# Shaping a nanobody against virginiamycin B lyase

The target is virginiamycin B lyase from Verrucomicrobiota.

Target sequence: MPFSIANGPDGNIWFTQRFTQQIGKITPTGQFTFYPIPSTAEQIAPGFGNNLLFTEFGSNRVAKITTDGVVTESPEIPNSGPTGIVTGPSRQVWFLGYASNRVYRIAFSH

Starting nanobody, numbered sequentially along the chain: EVQLVESGGGLVQAGGSLRLSCVASGISPISGFMAWYRQPPGNERDWVATILFEKLRYADSVKGRFTVSRDNAKNTLYLQMNSLEPEDTATYYCWDVAGNIWGQGTLVTVSS

Backbone model:
């Protein structure tokens, strides 16, 4: 069963679930919290500040989620099919467009 | 579709032991992110234990008495329960967290 995890800046483990429209987190003591998201997340990674980044393969978007669960999506990036996502220098966000065979660089505001 | 089936529940005297099994169906269906929960009669489900790859976490109420293990060759998750107490009486569920799949549960009754 494929899934993605990341260390959150809040000390929790954040994770994706297959075929669901939610992002989960689990505390060091084992307590789960789930946040709804607009589309199923493919991969999740630490973001800048108090957020995480995730990719929406099916909707051709990337997004961020604050540690309190507030979601902000990019505009659609046509035919991208995003999978991998990471932060880079100069507050840049890099992601892999599987459907396009391209690497993208974008800037998310705080 | 993946299904999880728990077994090994039953009636046991206080101080006794039981080992629960959670068997996953299908080709290589076990995930690296599994959990045990329990639902005491008339109550909500309570977290018991989590295994994330090789990392184990336990609820304070069971720490030192319960042990989670996994046999990937058999697609099976185990919960070894020792020093059972009447408050451990519950229906025990396994949960594949990555797939969001719950088993149907196995009843454990601990008599005093």
């Amino acid at each position: 069963m494929p899934f993605s995890i990341a260390n959150g800046p809040d000390g929790n483990i954040w994770f994706t679930q297959r075929f669901t429209q939610q992002i989960g987190k689990i505390t060091p003591t084992g307590q789960f919290t789930f946040y709804p998201i607009p589309s199923t997340a493919e991969q999740i990674a630490p973001g800048f500040g108090n957020n995480l980044l995730f990719t929406e393969f099916g909707s051709n978007r990337v997004a961020k989620i604050t540690t309190d669960g507030v979601v902000t999506e990019s505009p659609e990036i046509p035919n991208s099919g995003p999978t991998g996502i990471v932060t880079g220098p100069s507050r840049q966000v890099w992601f892999l467009g599987y459907a396009s065979n391209r690497v993208y660089r974008i800037a998310f505001s705080h | 579709e993946v299904q999880l089936v728990e077994s090994g529940g039953g009636l046991v005297q206080a101080g006794g032991s039981l080992r629960l099994s959670c068997v996953a169906s299908g080709i290589s269906p076990i995930s690296g992110f599994m959990a045990w929960y329990r639902q005491p009669p008339g109550n909500e489900r309570d977290w018991v234990a989590t295994i994330l790859f090789e990392k184990l976490r336990y609820a304070d109420s069971v720490k030192g008495r319960f042990t989670v293990s996994r046999d990937n060759a058999k697609n099976t998750l185990y919960l070894q329960m020792n020093s059972l107490e009447p408050e451990d009486t519950a229906t025990y569920y396994c949960w594949d967290v990555a797939g969001n799949i719950w088993g149907q549960g196995t009843l454990v009754t601990v008599s005093s």

Nothing here is measured: every structure and every effect on binding is a computed prediction.

## 1. Positions 50, 52 and 53

The first mutant changes the binder's CDR2 loop: threonine 50 to serine, leucine 52 to valine and phenylalanine 53 to tryptophan. Thr50 grazes target Ile26 and Phe32, while the other two rest on target Phe3. The short version: worse predicted binding. No reliable pose emerges to show which swap matters, and the starting design remains the current lead.

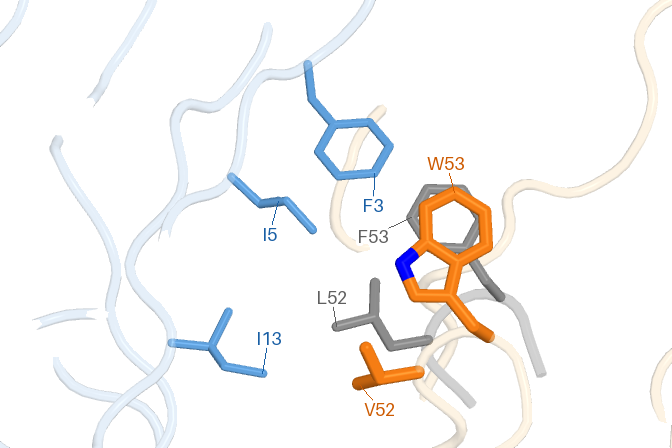
Leucine 52 to valine and phenylalanine 53 to tryptophan, with old side chains gray, new ones orange, and target Phe3, Ile5 and Ile13 blue. Each close-up shows one of several predicted models, with close polar atoms joined by dashes; the discussion ignores those that don't recur across predictions.

## 2. Position 95

The swap is tryptophan 95 to tyrosine, in CDR3, where the indole lies against target Phe32 and Phe34. Given this swap, the binder is predicted to bind worse. Its placement becomes uncertain; perhaps a single ring covers the two phenylalanines less well.

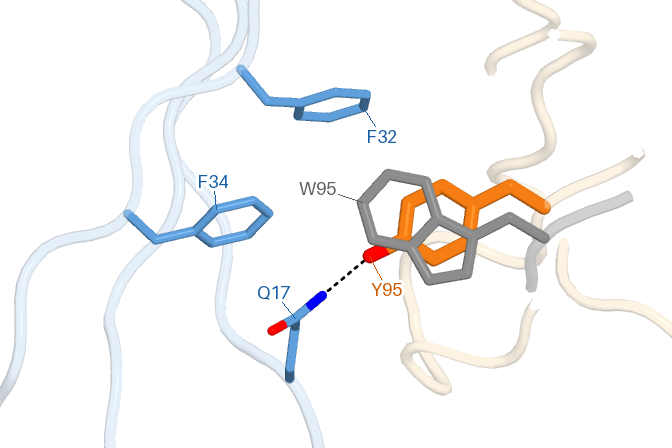
Tryptophan 95 to tyrosine, beside target Gln17, Phe32 and Phe34.

## 3. Positions 31, 52 and 97

This mutant combines serine 31 to lysine, leucine 52 to isoleucine and valine 97 to leucine. Ser31 brushes target Met1, Leu52 meets target Phe3, and Val97 contacts target Phe15 and Phe32 while its backbone hydrogen-bonds to Gln17. Against the current lead, the mutant loses on predicted affinity. With no dependable pose, the cause stays unresolved.

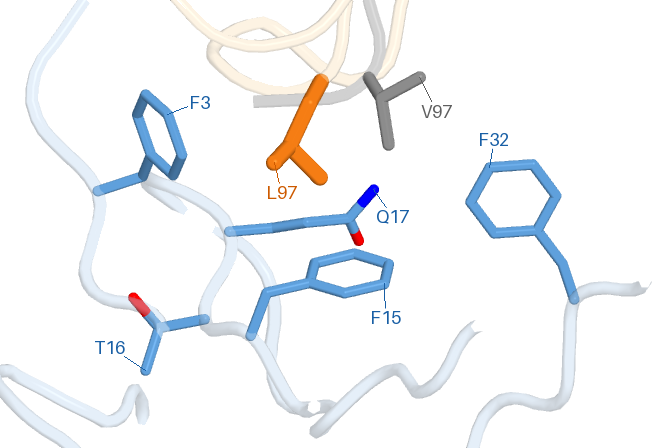
Valine 97 to leucine, overlaid on the earlier pose near target Phe15, Gln17 and Phe32.

## 4. Position 98

Alanine 98 to lysine alters a residue that touches target Phe3 and pairs backbone to backbone with target Arg18. In short, binding is expected to be worse. The new contacts are uncertain, but a long, charged side chain may fit poorly so close to the target.

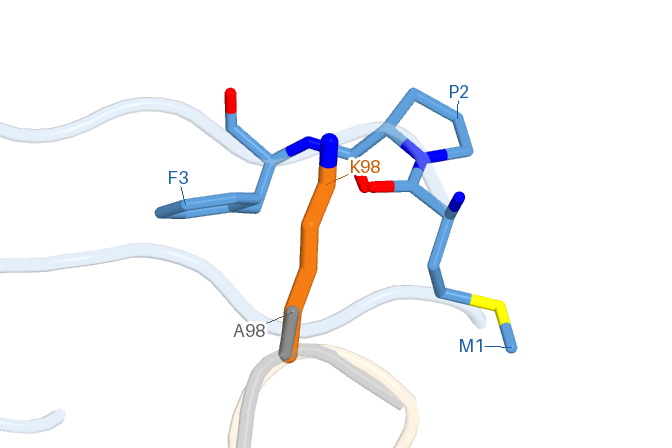
Alanine 98 to lysine, overlaid on the earlier pose near target Met1, Pro2 and Phe3.

## 5. Positions 53, 54 and 57

CDR2 receives phenylalanine 53 to leucine, glutamate 54 to serine and arginine 57 to phenylalanine. Phe53 rests on target Phe3, Glu54 has no steady partner, and Arg57 skims target Thr27 and Pro28. With these swaps the binder is predicted to bind better, and the mutant becomes the current lead.

Phe57 lies across target Ile26, Pro28, Thr29 and Gly30, while Leu53 only grazes target Phe3 and Ile5. Binder Lys55 gains target Ile13, though binder Tyr37 and Trp47 lose target Phe32 and Thr29, respectively. The new ring's packing plausibly helps, but no swap is isolated.

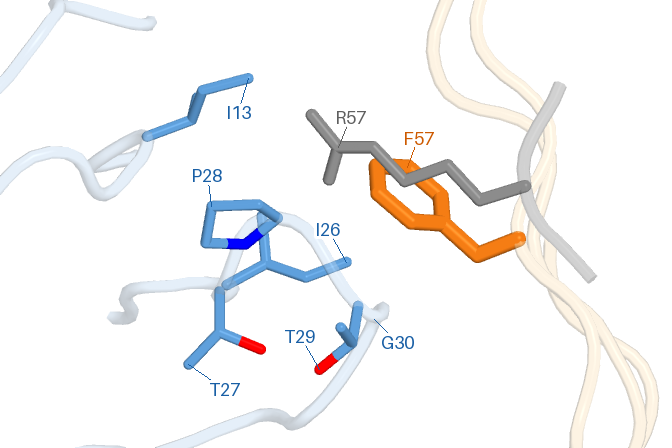
Arginine 57 to phenylalanine, beside target Ile13 and Ile26 through Gly30.

## 6. Positions 57, 98 and 100

The swaps are phenylalanine 57 to histidine, alanine 98 to tryptophan and asparagine 100 to glutamine. Phe57 covers the target's turn from Ile26 to Gly30, Ala98 meets target Phe3 and Arg18, and Asn100 touches target Gln17 and Thr20. Against the current lead, this mutant loses heavily on predicted affinity. It has no trustworthy pose; polarity at 57 and bulk at 98 are both possible causes.

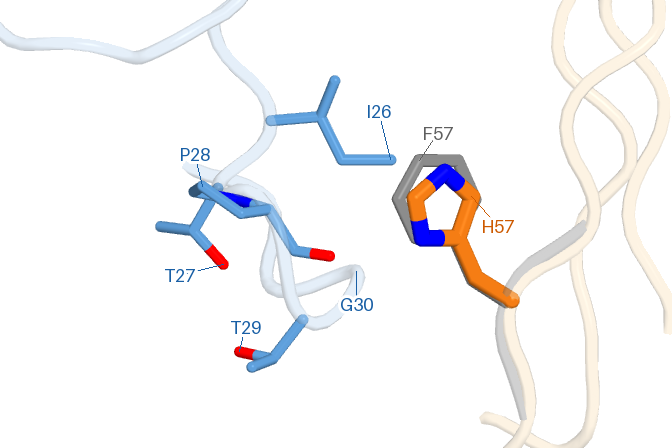
Phenylalanine 57 to histidine, overlaid on the earlier pose beside target Ile26 through Gly30.

## 7. Positions 55 and 57

Lysine 55 to tyrosine accompanies phenylalanine 57 to histidine, replacing residues that contact target Ile13 and the turn, respectively. The short version: much worse predicted binding. The complex cannot be modelled with confidence. Histidine, shared with the previous mutant, may be too polar here, although it is never tested alone.

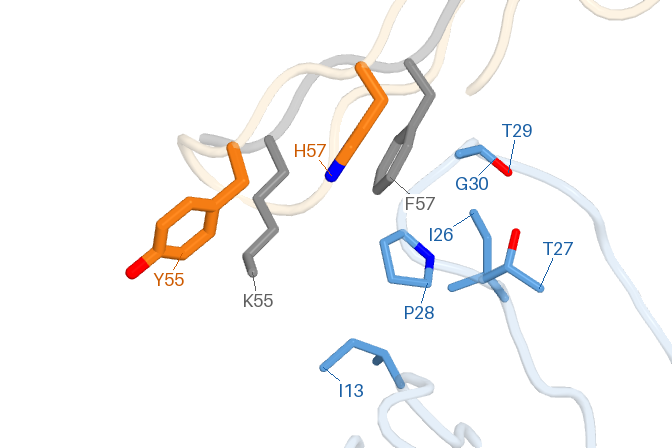
Phenylalanine 57 to histidine and lysine 55 to tyrosine, near target Ile13 and Ile26 through Gly30.

## 8. Position 57

Phenylalanine 57 to tryptophan enlarges the ring lying on target Ile26, Pro28, Thr29 and Gly30. Given this swap, the binder is expected to bind better, so it is carried forward. Trp57 still covers target Ile26, Thr29 and Gly30, and hydrogen-bonds to the backbone of Pro28. The indole probably suits the turn because it combines a broad face with an NH donor, which phenylalanine lacks.

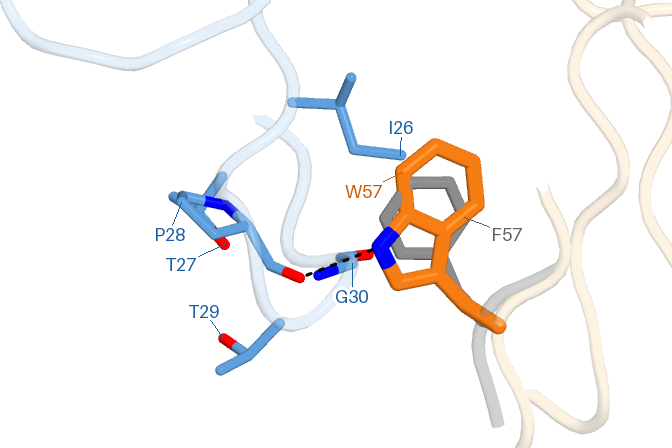
Phenylalanine 57 to tryptophan, beside target Ile26 through Gly30.

## 9. Positions 97 and 100

Valine 97 to methionine comes with asparagine 100 to phenylalanine. Val97 engages target Phe15, Phe32 and Gln17; Asn100 touches target Gln17 and Thr20. Against the current lead, the mutant loses on computed affinity. The binder adopts a different pose, with Met97 on target Val93 and Ile106, and Phe100 on a patch including target Leu53, Val62 and Thr72. These contacts belong to another site, suggesting that the larger side chains suit the original one poorly.

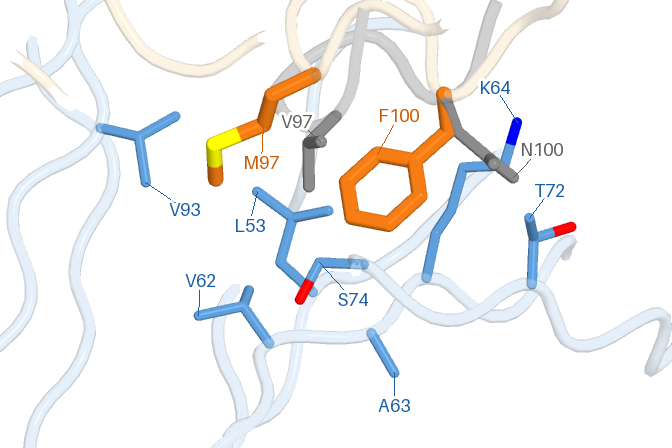
Asparagine 100 to phenylalanine and valine 97 to methionine, with the earlier binder overlaid on the mutant's pose near target Leu53, Val62 and Val93.

## 10. Position 100

Asparagine 100 to leucine replaces the amide beside target Gln17 and Thr20. In brief, binding is predicted to be far worse. No convincing pose results. Since the two side chains are similar in size, this polar spot probably favors the amide's chemistry.

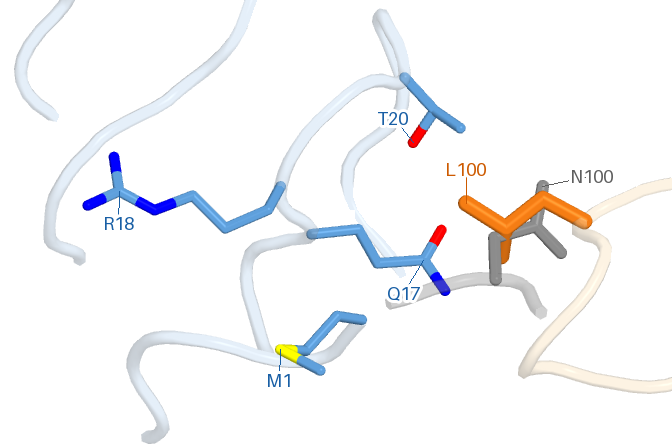
Asparagine 100 to leucine, near target Gln17, Arg18 and Thr20.

## 11. Positions 33 and 99

This mutant pairs phenylalanine 33 to leucine in CDR1 with glycine 99 to asparagine in CDR3. Phe33 sits among target Phe3, Phe15 and Phe32; Gly99 hardly reaches target Arg18. So changed, the binder is predicted to bind better, and both swaps join the current lead.

Leu33 keeps those aromatic partners and adds target Ile26, while Asn99 hydrogen-bonds to target Arg18. Binder Ala35 now meets target Phe32, binder Trp47 meets target Gln31, and binder Thr50 hydrogen-bonds to the target's Gly30 backbone. The smaller leucine may let the surfaces settle closer, but either swap could account for the gain.

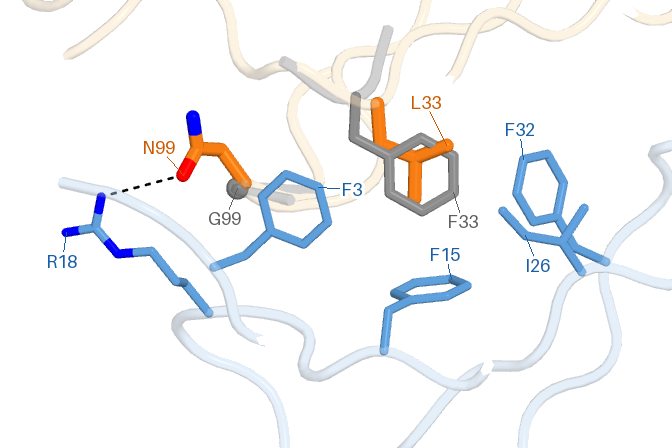
Phenylalanine 33 to leucine and glycine 99 to asparagine, with target Phe3, Phe15, Arg18, Ile26 and Phe32.

## 12. Position 32

Glycine 32 to leucine adds a side chain where CDR1 brushes target Phe3. Against the current lead, the mutant loses by a wide margin on predicted affinity. Leu32 does pack against target Phe3, so the contacts do not explain the loss. The loop may need glycine's backbone freedom.

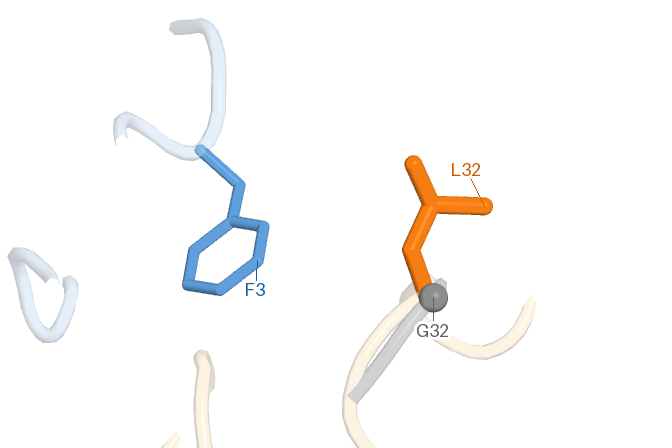
Glycine 32 to leucine, beside target Phe3.

## 13. Position 57

Tryptophan 57 to valine replaces the indole that covers the turn, bonds to target Pro28 and now also reaches target Ile13. The short version: much worse computed binding. Val57 retains only target Thr29. Binder Thr50 picks up target Ile26, but binder Leu33, Ala35 and Trp47 lose target Ile26, Phe32 and Gln31, respectively. The large ring appears to help seat the wider interface.

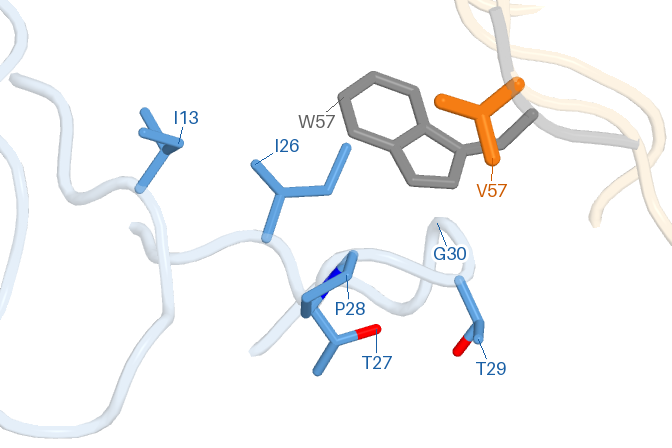
Tryptophan 57 to valine, beside target Ile13 and Ile26 through Gly30.

## 14. Positions 31, 35 and 52

The swaps are serine 31 to leucine, alanine 35 to valine and leucine 52 to phenylalanine. Ser31 rests on target Phe3, Ala35 on target Phe32, and Leu52 on target Phe3 and Ile13. Given all three, the binder is expected to bind far worse. No reliable pose is found; because every swap adds bulk, crowding is a reasonable guess.

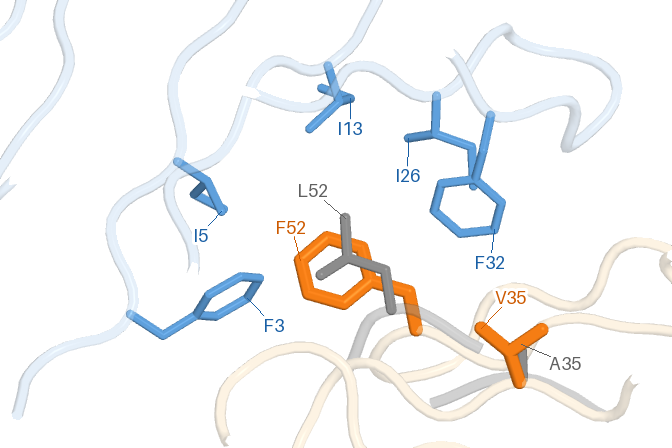
Leucine 52 to phenylalanine and alanine 35 to valine, near target Phe3, Ile13 and Phe32.

## 15. Positions 33 and 52

Leucine 33 to isoleucine joins leucine 52 to phenylalanine. Leu33 touches target Phe3, Phe15, Ile26 and Phe32; Leu52 bridges target Phe3 and Ile13. On predicted affinity, this mutant falls far behind the current lead. Ile33 loses target Ile26, and Phe52 loses target Phe3. Both remain hydrophobic, so shape seems to matter at one or both positions.

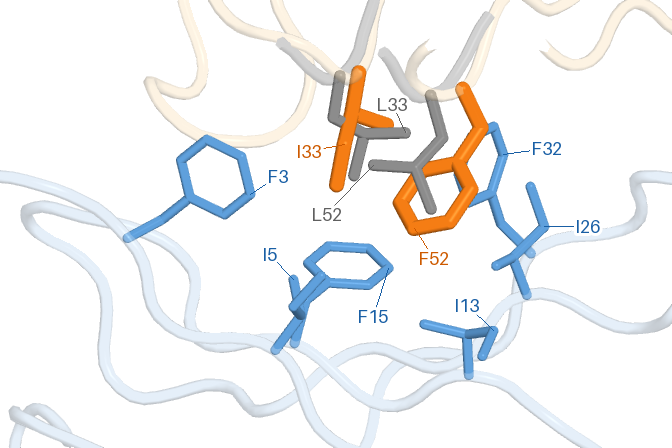
Leucine 33 to isoleucine and leucine 52 to phenylalanine, among target Phe3, Ile13, Phe15, Ile26 and Phe32.

## 16. Positions 52, 57 and 99

This mutant carries leucine 52 to methionine, tryptophan 57 to methionine and asparagine 99 to aspartate. Leu52 contacts target Phe3 and Ile13, Trp57 covers the turn, and Asn99 bonds to target Arg18. In short, binding is predicted to be far worse.

Asp99 forms a salt bridge with target Arg18 and touches Phe19, but Met52 keeps only target Ile13 and Met57 only target Ile26. Binder Leu33, Ala35 and Trp47 shed the same contacts as in mutant 13. Lost packing probably outweighs anything the charge pair offers.

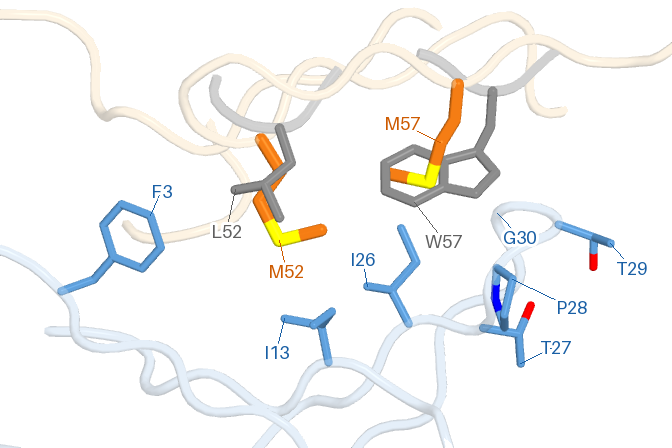
Tryptophan 57 to methionine and leucine 52 to methionine, near target Phe3, Ile13 and Ile26 through Gly30.

## 17. Positions 33, 57 and 98

Leucine 33 to phenylalanine and tryptophan 57 to arginine restore starting residues, alongside alanine 98 to glycine. Leu33 sits in the target's aromatic cluster, Trp57 on its turn, and Ala98 against its Phe3 and Arg18. With these swaps, the binder is predicted to bind much worse. The pose is uncertain; losing the indole may contribute, as may a looser CDR3.

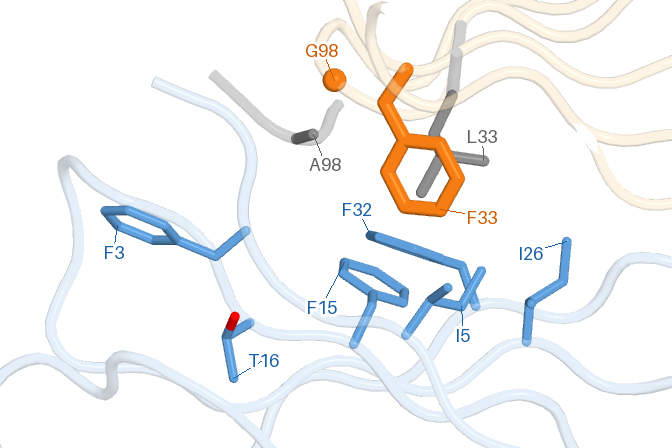
Leucine 33 to phenylalanine and alanine 98 to glycine, near target Phe3, Phe15, Ile26 and Phe32.

## What the target favors

The best design is mutant 11, predicted to bind far better than the start, with a confidently modelled interface. It differs from the start in carrying Leu33, Leu53, Ser54, Trp57 and Asn99.

Final sequence: EVQLVESGGGLVQAGGSLRLSCVASGISPISGLMAWYRQPPGNERDWVATILLSKLWYADSVKGRFTVSRDNAKNTLYLQMNSLEPEDTATYYCWDVANNIWGQGTLVTVSS

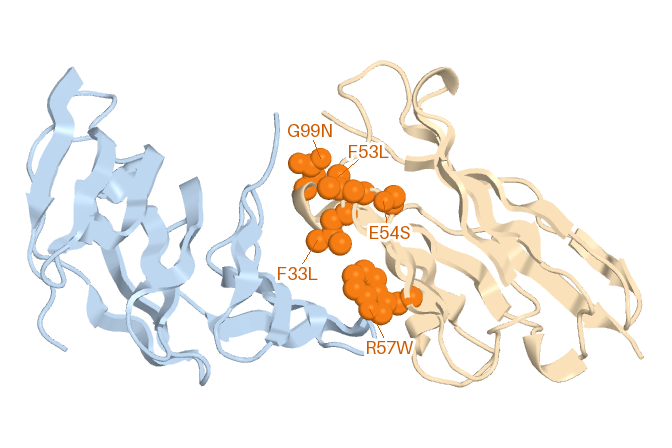
The final complex, with the target pale blue, the binder pale orange and side chains that differ from the start as orange spheres.

The predictions favor closely fitted hydrophobic side chains over the target's Phe3, Ile13, Phe15, Ile26, Phe32 and Phe34: leucines at binder positions 33 and 52, tryptophan at 95 and valine at 97. The clearest preference is for tryptophan at binder position 57, covering the target's turn and bonding to its Pro28 backbone. Along the target's loop from Gln17 to Thr20, they favor backbone hydrogen bonds from binder Val97 and Ala98, with asparagines at 99 and 100.

They disfavor smaller replacements for binder Trp57 or Trp95, leucine at 32 or 100, and lysine at 98. Added bulk at binder positions 31 and 35, and reshaping of Leu33, Leu52 or Val97, also look unfavorable, though that evidence comes only from combined swaps.